The target was a lipocalin/cytosolic fatty-acid binding domain-containing protein from Microctonus.

Target sequence: MSTNKFIMLTIAAYFGMFGLVSNFINAEEITLDQIVGHWYTVGIIAPSLSKVSLRCDRRNITKGPDDTFNDVHTVITDVLHTYNGVGRIKGSELHITYPAFGPGYVDVIKCLKSYDNGEEFILHKAKPKQSLLLSRKPTASDEVRAIFEKEAADANTEVRYIDQDNC

Starting minibinder sequence: MNYKYIATPLSVTKLPTDDPDDPVYLVRARLKDVKTGKVEIRDYIVEDDDIMDDLPETISKSLQ

Here is the predicted structure of the unmutated complex.
Amino acid sequence: MSTNKFIMLTIAAYFGMFGLVSNFINAEEITLDQIVGHWYTVGIIAPSLSKVSLRCDRRNITKGPDDTFNDVHTVITDVLHTYNGVGRIKGSELHITYPAFGPGYVDVIKCLKSYDNGEEFILHKAKPKQSLLLSRKPTASDEVRAIFEKEAADANTEVRYIDQDNC
Amino acid sequence: MNYKYIATPLSVTKLPTDDPDDPVYLVRARLKDVKTGKVEIRDYIVEDDDIMDDLPETISKSLQ
Repeated sequence: MSTNKFIMLTIAAYFGMFGLVSNFINAEEITLDQIVGHWYTVGIIAPSLSKVSLRCDRRNITKGPDDTFNDVHTVITDVLHTYNGVGRIKGSELHITYPAFGPGYVDVIKCLKSYDNGEEFILHKAKPKQSLLLSRKPTASDEVRAIFEKEAADANTEVRYIDQDNC
Repeated sequence: MNYKYIATPLSVTKLPTDDPDDPVYLVRARLKDVKTGKVEIRDYIVEDDDIMDDLPETISKSLQ
């Protein structure tokens, strides 16, 4: 390998590794105690908007056996939809399966950052590609909303705030 | 904004298809009428691997 190719590979790997390391370092490790309880999905960033208006997207997370958790996830359209999940924490990620869907269907949700002493979280799903703003309260702080809105703007889209009042 | 039904998925079955890039799922769900308490089991077709994101729209459209 010529010296010029080695230098270019090192520089590209360095910038790529630095970018990957920055994203990985910014991903926050989480514990079961931090996520147990009730959560509101305050806002969503997605590359395309759902055709159906979603309201009152919420989770009730409880401890299960052997360091698992139960995730009762509800969302309202003209129907109340209920999804019963069982998950584990792997570093900064929630790995949630659903008995009704079988073991091959796994939601992987990456916690990027917590705010307000663990009362607010920004998380990413890769499939489908989404960013989520979760809060212990039906609204989020001005600080976190501004951060989340900047993420949406950087992706040339807007935050979809979820109605938590008409339940 | 009331809701008329509570929907809970019961099972998902992947149906045979000719194209693995074009999956088809049969989703069986329980629907409970909030006013009467009557329970029905209904089957839905979801043509996407992202079942949980597509299912609310599919169920809601079936009731309009």

All structures and binding effects described here were computed, and none has been tested experimentally.

The first mutant, M52->F, was predicted to bind more weakly than the starting design, which remained the reference. In the binder's helix, M52 lay against target Y83, Y98, F101 and Y105, and its backbone hydrogen-bonded to Y105. Phenylalanine reached the same aromatic cluster, but that hydrogen bond disappeared, as did a salt bridge from binder D49 to target K127. A rigid ring probably fitted among these aromatics less easily than a flexible chain.

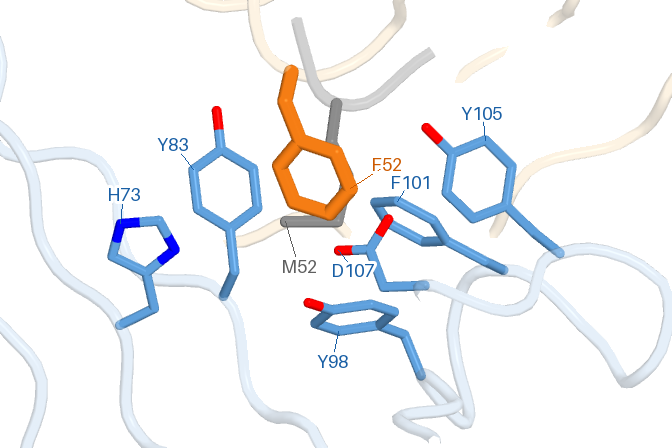
M52->F beside target Y83, Y98, F101 and Y105, with the old side chain in gray, the new one in orange and target residues in blue. In every panel, a dashed line is a polar contact in that particular model; a bond that most other predictions lack is treated as absent in the text.

D53->W, at the next helix position, was also expected to reduce affinity. The aspartate had rested against target P128, whereas tryptophan contacted target L49 and Q130 instead. Those contacts apparently did not make up for replacing a small, charged residue with a bulky aromatic one.

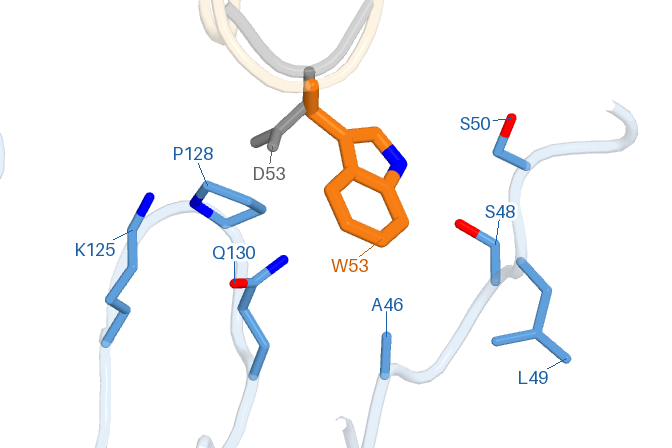
D53->W with target L49, K125, P128 and Q130.

Y5->V + D53->S was expected to be a much weaker binder. Y5, in the binder's first strand, had leaned on target V79 and paired its backbone with target L80, while binder D53 had met target P128. The mutant could not be placed reliably on the target, so its contacts were unknown. Both side chains became smaller, and either change could have been responsible.

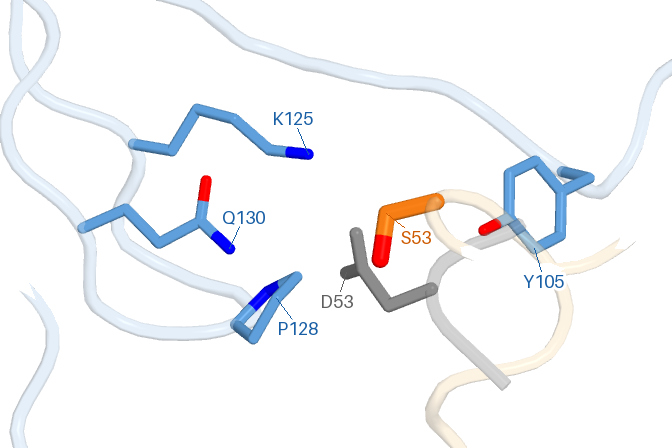
D53->S overlaid on the reference pose, near target Y105, K125, P128 and Q130.

A large drop in affinity was predicted for V12->W. Valine at this position of the first strand had touched target F101 and formed a backbone hydrogen bond with target A100. Tryptophan contacted F101 and target Y105, but the bond to A100 was gone, and binder I51 lost its contact with F101. The large ring seemed to gain its place at the expense of existing interactions.

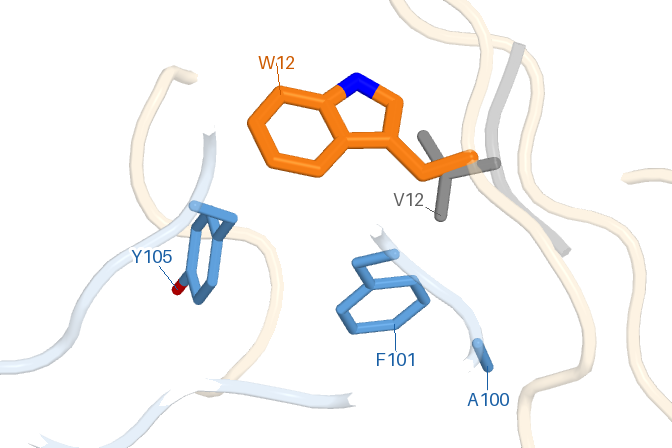
V12->W next to target A100, F101 and Y105.

The helix mutant D53->N + L55->I was predicted to bind more weakly. Isoleucine made fuller contact with target Y83 than leucine had, and binder P56 also reached that ring. However, asparagine only grazed target S50, P128 and Q130, where aspartate had sat against P128, and the backbone of binder M52 lost its hydrogen bond to target Y105. The losses appeared to outweigh the added packing, although the effects of the two mutations could not be separated.

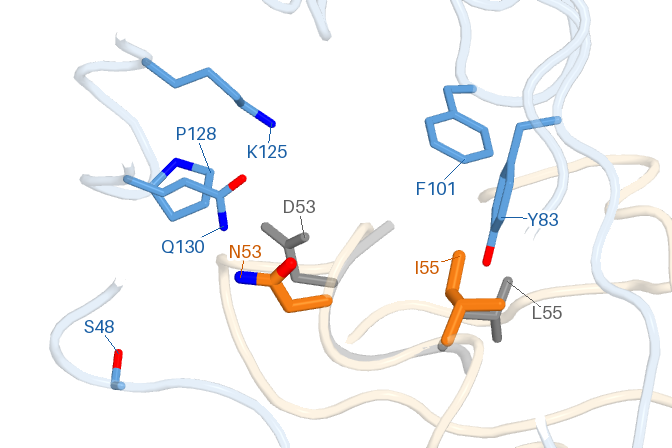
D53->N + L55->I among target Y83, F101, K125, P128 and Q130.

N2->D + Y5->Q was expected to reduce affinity sharply. Binder N2, in the N-terminal loop, had only brushed target R55, while binder Y5 lay on target V79 and paired with the backbone of target L80. No dependable bound arrangement emerged for the mutant. Both mutants that replaced Y5 fared badly, suggesting a role for its ring, but each carried another mutation as well.

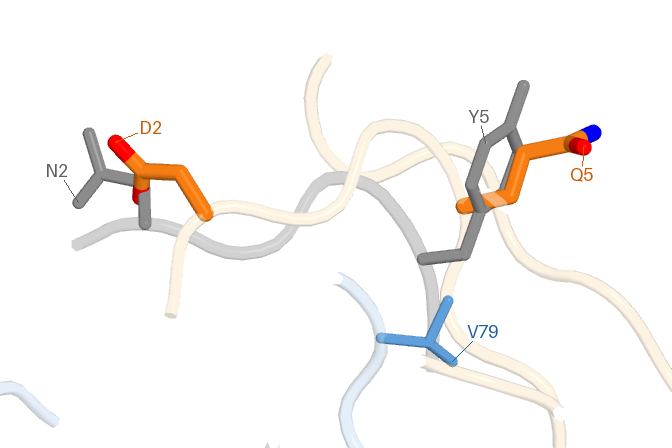
N2->D + Y5->Q superimposed on the reference pose, with target V79.

With I51->L, the design was predicted to bind far more weakly. I51, in the binder's helix, had nestled against target F101 and Y105 and hydrogen-bonded to Y105 through its backbone. The leucine mutant had no well-defined position on the target. Since leucine has the same size and similar hydrophobicity, the result pointed to side-chain shape: moving the branch may have spoiled the fit against the rings.

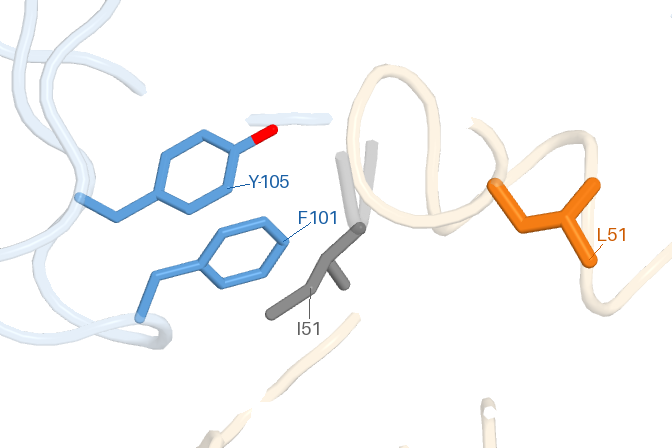
I51->L placed on the reference pose, beside target F101 and Y105.

S60->T was expected to enhance affinity, and this mutant became the reference. Serine, late in the binder's helix, had hydrogen-bonded to target T77. Threonine kept that bond and added packing against target V52 and T77. It retains the hydroxyl of serine while adding a methyl group, which plausibly let it cover nearby nonpolar surface without giving up the polar interaction.

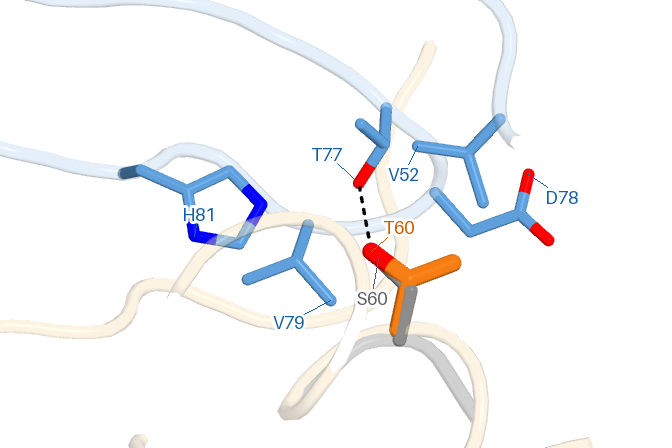
S60->T with target V52, T77, D78, V79 and H81.

T8->I + M52->K was predicted to bind more tightly still, and both mutations were carried forward with T60 in the new reference. Strand position 8 made only glancing contact with target T82 and N84, before and after. In the helix, K52 preserved methionine's contacts with target Y83, Y98, F101 and Y105, along with the backbone hydrogen bond to Y105. It also packed against and hydrogen-bonded to target H73, and gained a backbone hydrogen bond to Y83. Elsewhere, binder D50 formed a salt bridge with target K127, and binder L55 settled against F101.

Lysine's long hydrocarbon stem can lie along aromatic rings much as methionine does, while its amino group can reach a polar partner. That combination may explain the gain, which came despite like charges approaching each other: binder K52 near target R59, and binder D53 near target D107. The contact changes centered on position 52, but neither mutation was tried alone, so the credit belonged to the pair.

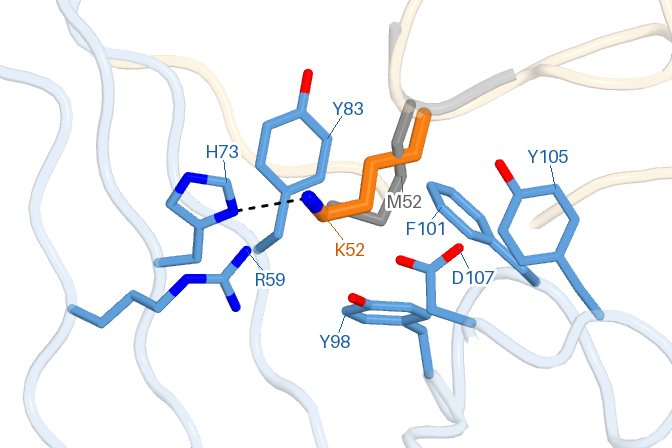
M52->K surrounded by target R59, H73, Y83, Y98, F101 and Y105.

Against this reference, S11->V + I51->M was expected to be a far weaker binder. Strand residue S11 had made marginal contact with target A100, whereas binder I51 had been seated against target F101 and Y105. The modeled complex was too uncertain to show what replaced these contacts. Loss of the isoleucine shape was a plausible cause, given the leucine result, though a cost from V11 could not be excluded.

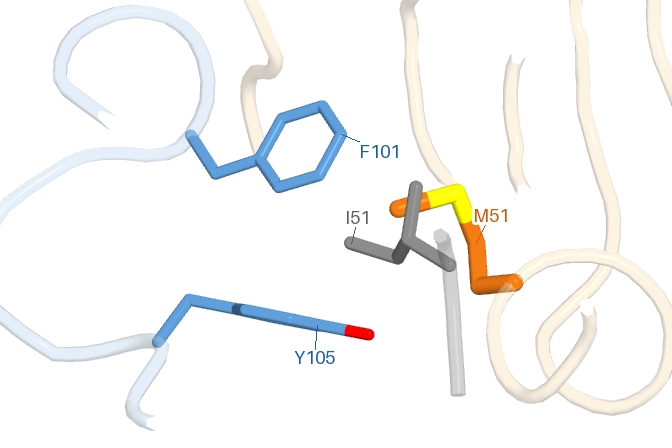
I51->M overlaid on the reference pose, with target F101 and Y105.

For L55->Q, the prediction was much weaker binding. The helix leucine had rested on target F101 in the reference, and the mutant yielded no trustworthy placement. A polar amide was probably a poor substitute for a hydrocarbon side chain beside that ring, since burying an amide is costly unless it finds hydrogen-bond partners.

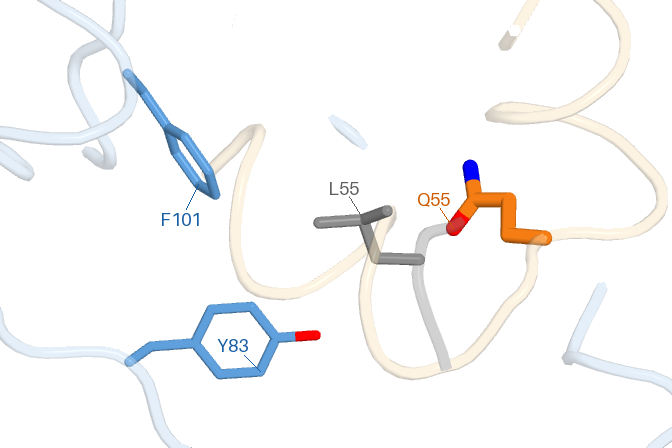
L55->Q superimposed on the reference pose, near target Y83 and F101.

L10->A + I51->V was expected to reduce affinity greatly. Binder L10, in the first strand, had only skimmed target A100, while binder I51 had engaged target F101 and Y105. How the mutant would sit on the target was unresolved. Both mutations trimmed hydrophobic side chains, and this mutant alone could not show which loss mattered.

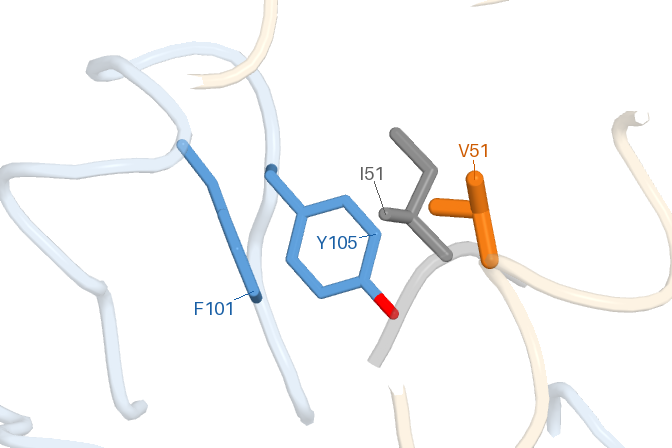
I51->V from the double mutant, placed on the reference pose beside target F101 and Y105.

N2->M + A7->D was likewise predicted to bind far more weakly. In the current reference, binder N2 made a backbone hydrogen bond to target R55 and lay against target N166 and C167. Binder A7 paired its backbone with target L80 and T82. The mutant gave no credible docking. A charged residue with low strand propensity could have disturbed the pairing at position 7, but the loop mutation might also have contributed.

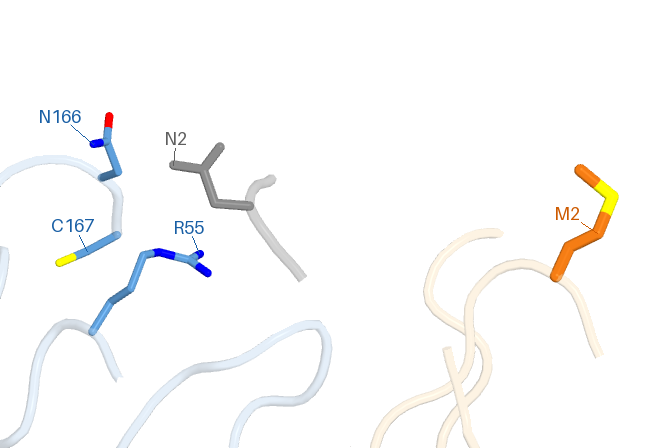
N2->M overlaid on the reference pose, with target R55, N166 and C167.

A7->L + E57->I was expected to give a much weaker binder. It enlarged the small strand residue paired with target L80 and T82. It also removed a helix glutamate that had contacted target K51 and V52 and hydrogen-bonded to the K51 backbone, something an isoleucine side chain cannot do. With the mutant's position uncertain, crowding at the strand and loss of that polar contact both remained possible explanations.

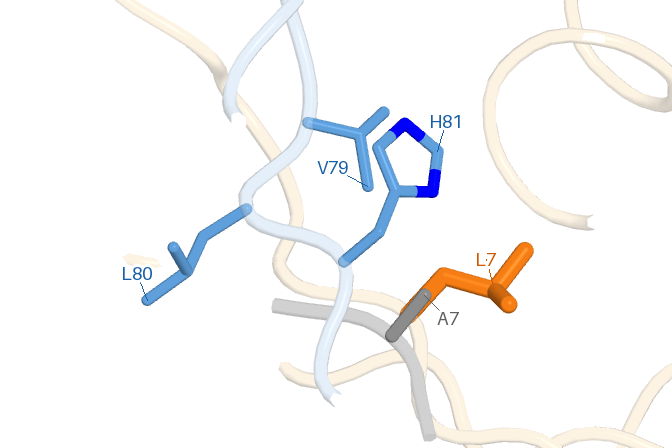
A7->L superimposed on the reference pose, alongside target V79, L80 and H81.

On its own, L10->A was predicted to weaken binding severely. The leucine's slight contact with target A100 did not explain so large an effect, and the mutant produced no reliable complex to inspect. L10 may have supported the binder's own fold or the shape of its first strand.

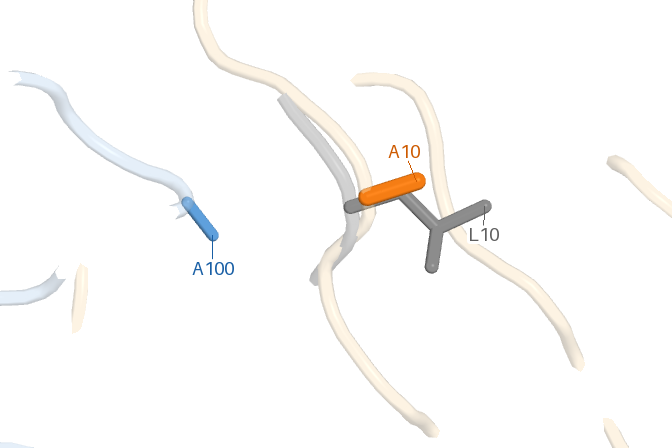
L10->A placed on the reference pose, near target A100.

E57->Q was expected to cause a large loss of affinity. Whereas the binder's glutamate had hydrogen-bonded to the backbone of target K51 and lain against target K51 and V52, glutamine held no consistent contact, and the binder shifted on the target. Binder D50 lost its salt bridge to target K127, and binder I51 lost both its packing and its backbone hydrogen bond with target Y105. Because the two side chains are nearly the same size, the carboxylate itself probably helped to hold the helix in position.

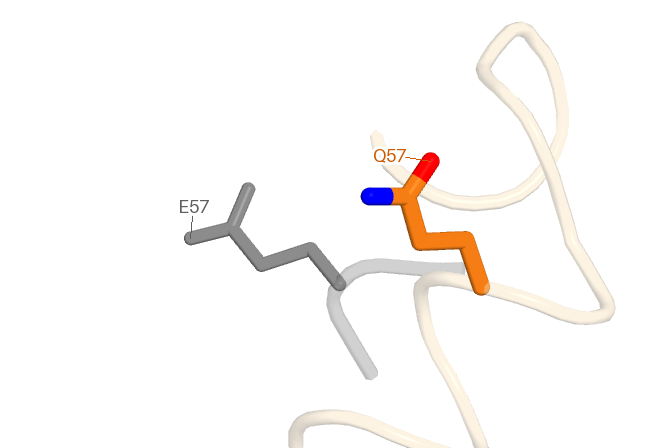
E57->Q with the reference binder overlaid on the mutant's pose, and no target residue near enough to be drawn.

The Y3->E mutant was predicted to bind much more weakly. In the binder's N-terminal loop, Y3 had covered a hydrophobic patch formed by target I76, V79 and L80. No convincing binding mode was found with glutamate, whose charged side chain was presumably ill suited to that surface.

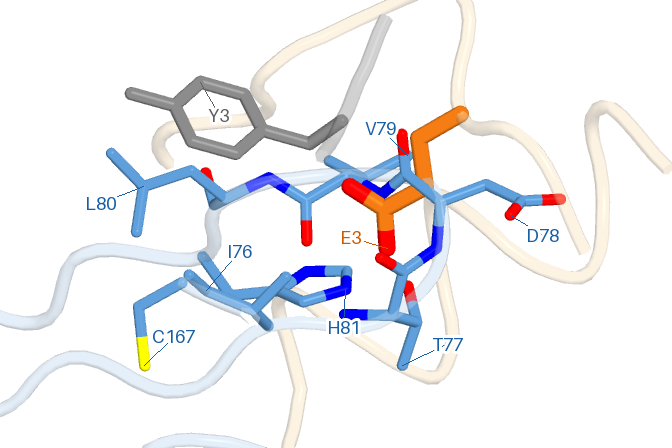
Y3->E superimposed on the reference pose, with target I76, V79 and L80.

I51->V alone was expected to reduce affinity steeply. The binder's isoleucine had packed against target F101 and Y105, with a backbone hydrogen bond to Y105, and the valine mutant could not be positioned with any certainty. Valine keeps the branch near the backbone but is one carbon shorter. Together with the leucine result, this suggested that the site depended on both the reach and the branching of isoleucine.

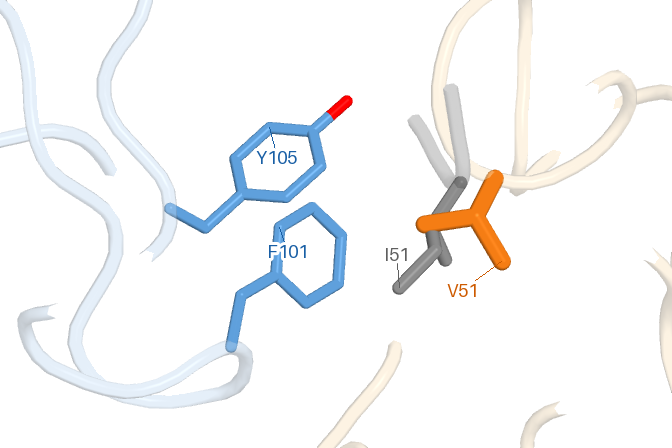
I51->V overlaid on the reference pose, next to target F101 and Y105.

The best design overall carried T8->I + M52->K + S60->T. It was predicted to bind far more tightly than the starting design, and its interface was modeled with confidence.

Final sequence: MNYKYIAIPLSVTKLPTDDPDDPVYLVRARLKDVKTGKVEIRDYIVEDDDIKDDLPETITKSLQ

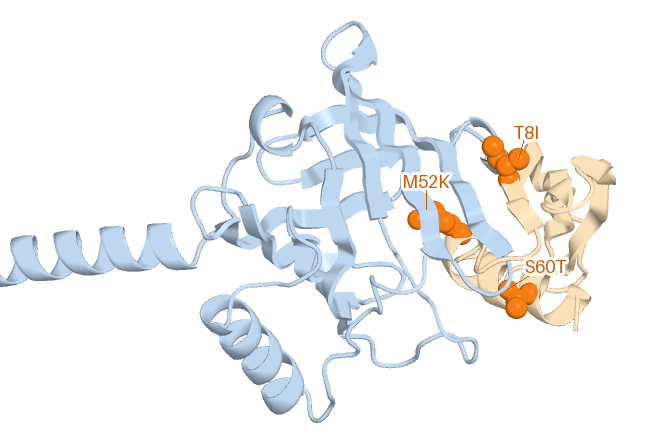
The whole final complex, with the target in pale blue, the binder in pale orange and the side chains from T8->I + M52->K + S60->T as orange spheres.

The predictions favored a binder that paired its backbone with target D78, L80 and T82 through positions 4, 5 and 7, and set a helix against the target's aromatic cluster of Y83, Y98, F101 and Y105. Along the binder's N-terminal loop and strand, they favored tyrosine at 3 over the hydrophobic patch, leucine at 10 despite its minimal target contact, and a compact valine at 12. Tyrosine at 5 and a small residue at 7 also looked worth keeping, although that evidence came only from double mutants.

In the binder's helix, the preferred residues were isoleucine at 51 and a hydrophobic leucine at 55, both against target F101. Position 52 suited a long, flexible chain, with lysine, introduced together with I8, also reaching target H73. Acidic residues were favored at 53, which in the final model formed a salt bridge with target K125 and a hydrogen bond with target Q130, and at 57, beside target K51. Threonine at 60 supplied both a hydroxyl and packing at target T77. The predictions argued against bulky aromatics at 12, 52 or 53, polar or charged replacements at 3 or 55, trimming L10, neutralizing E57, and even conservative changes to I51.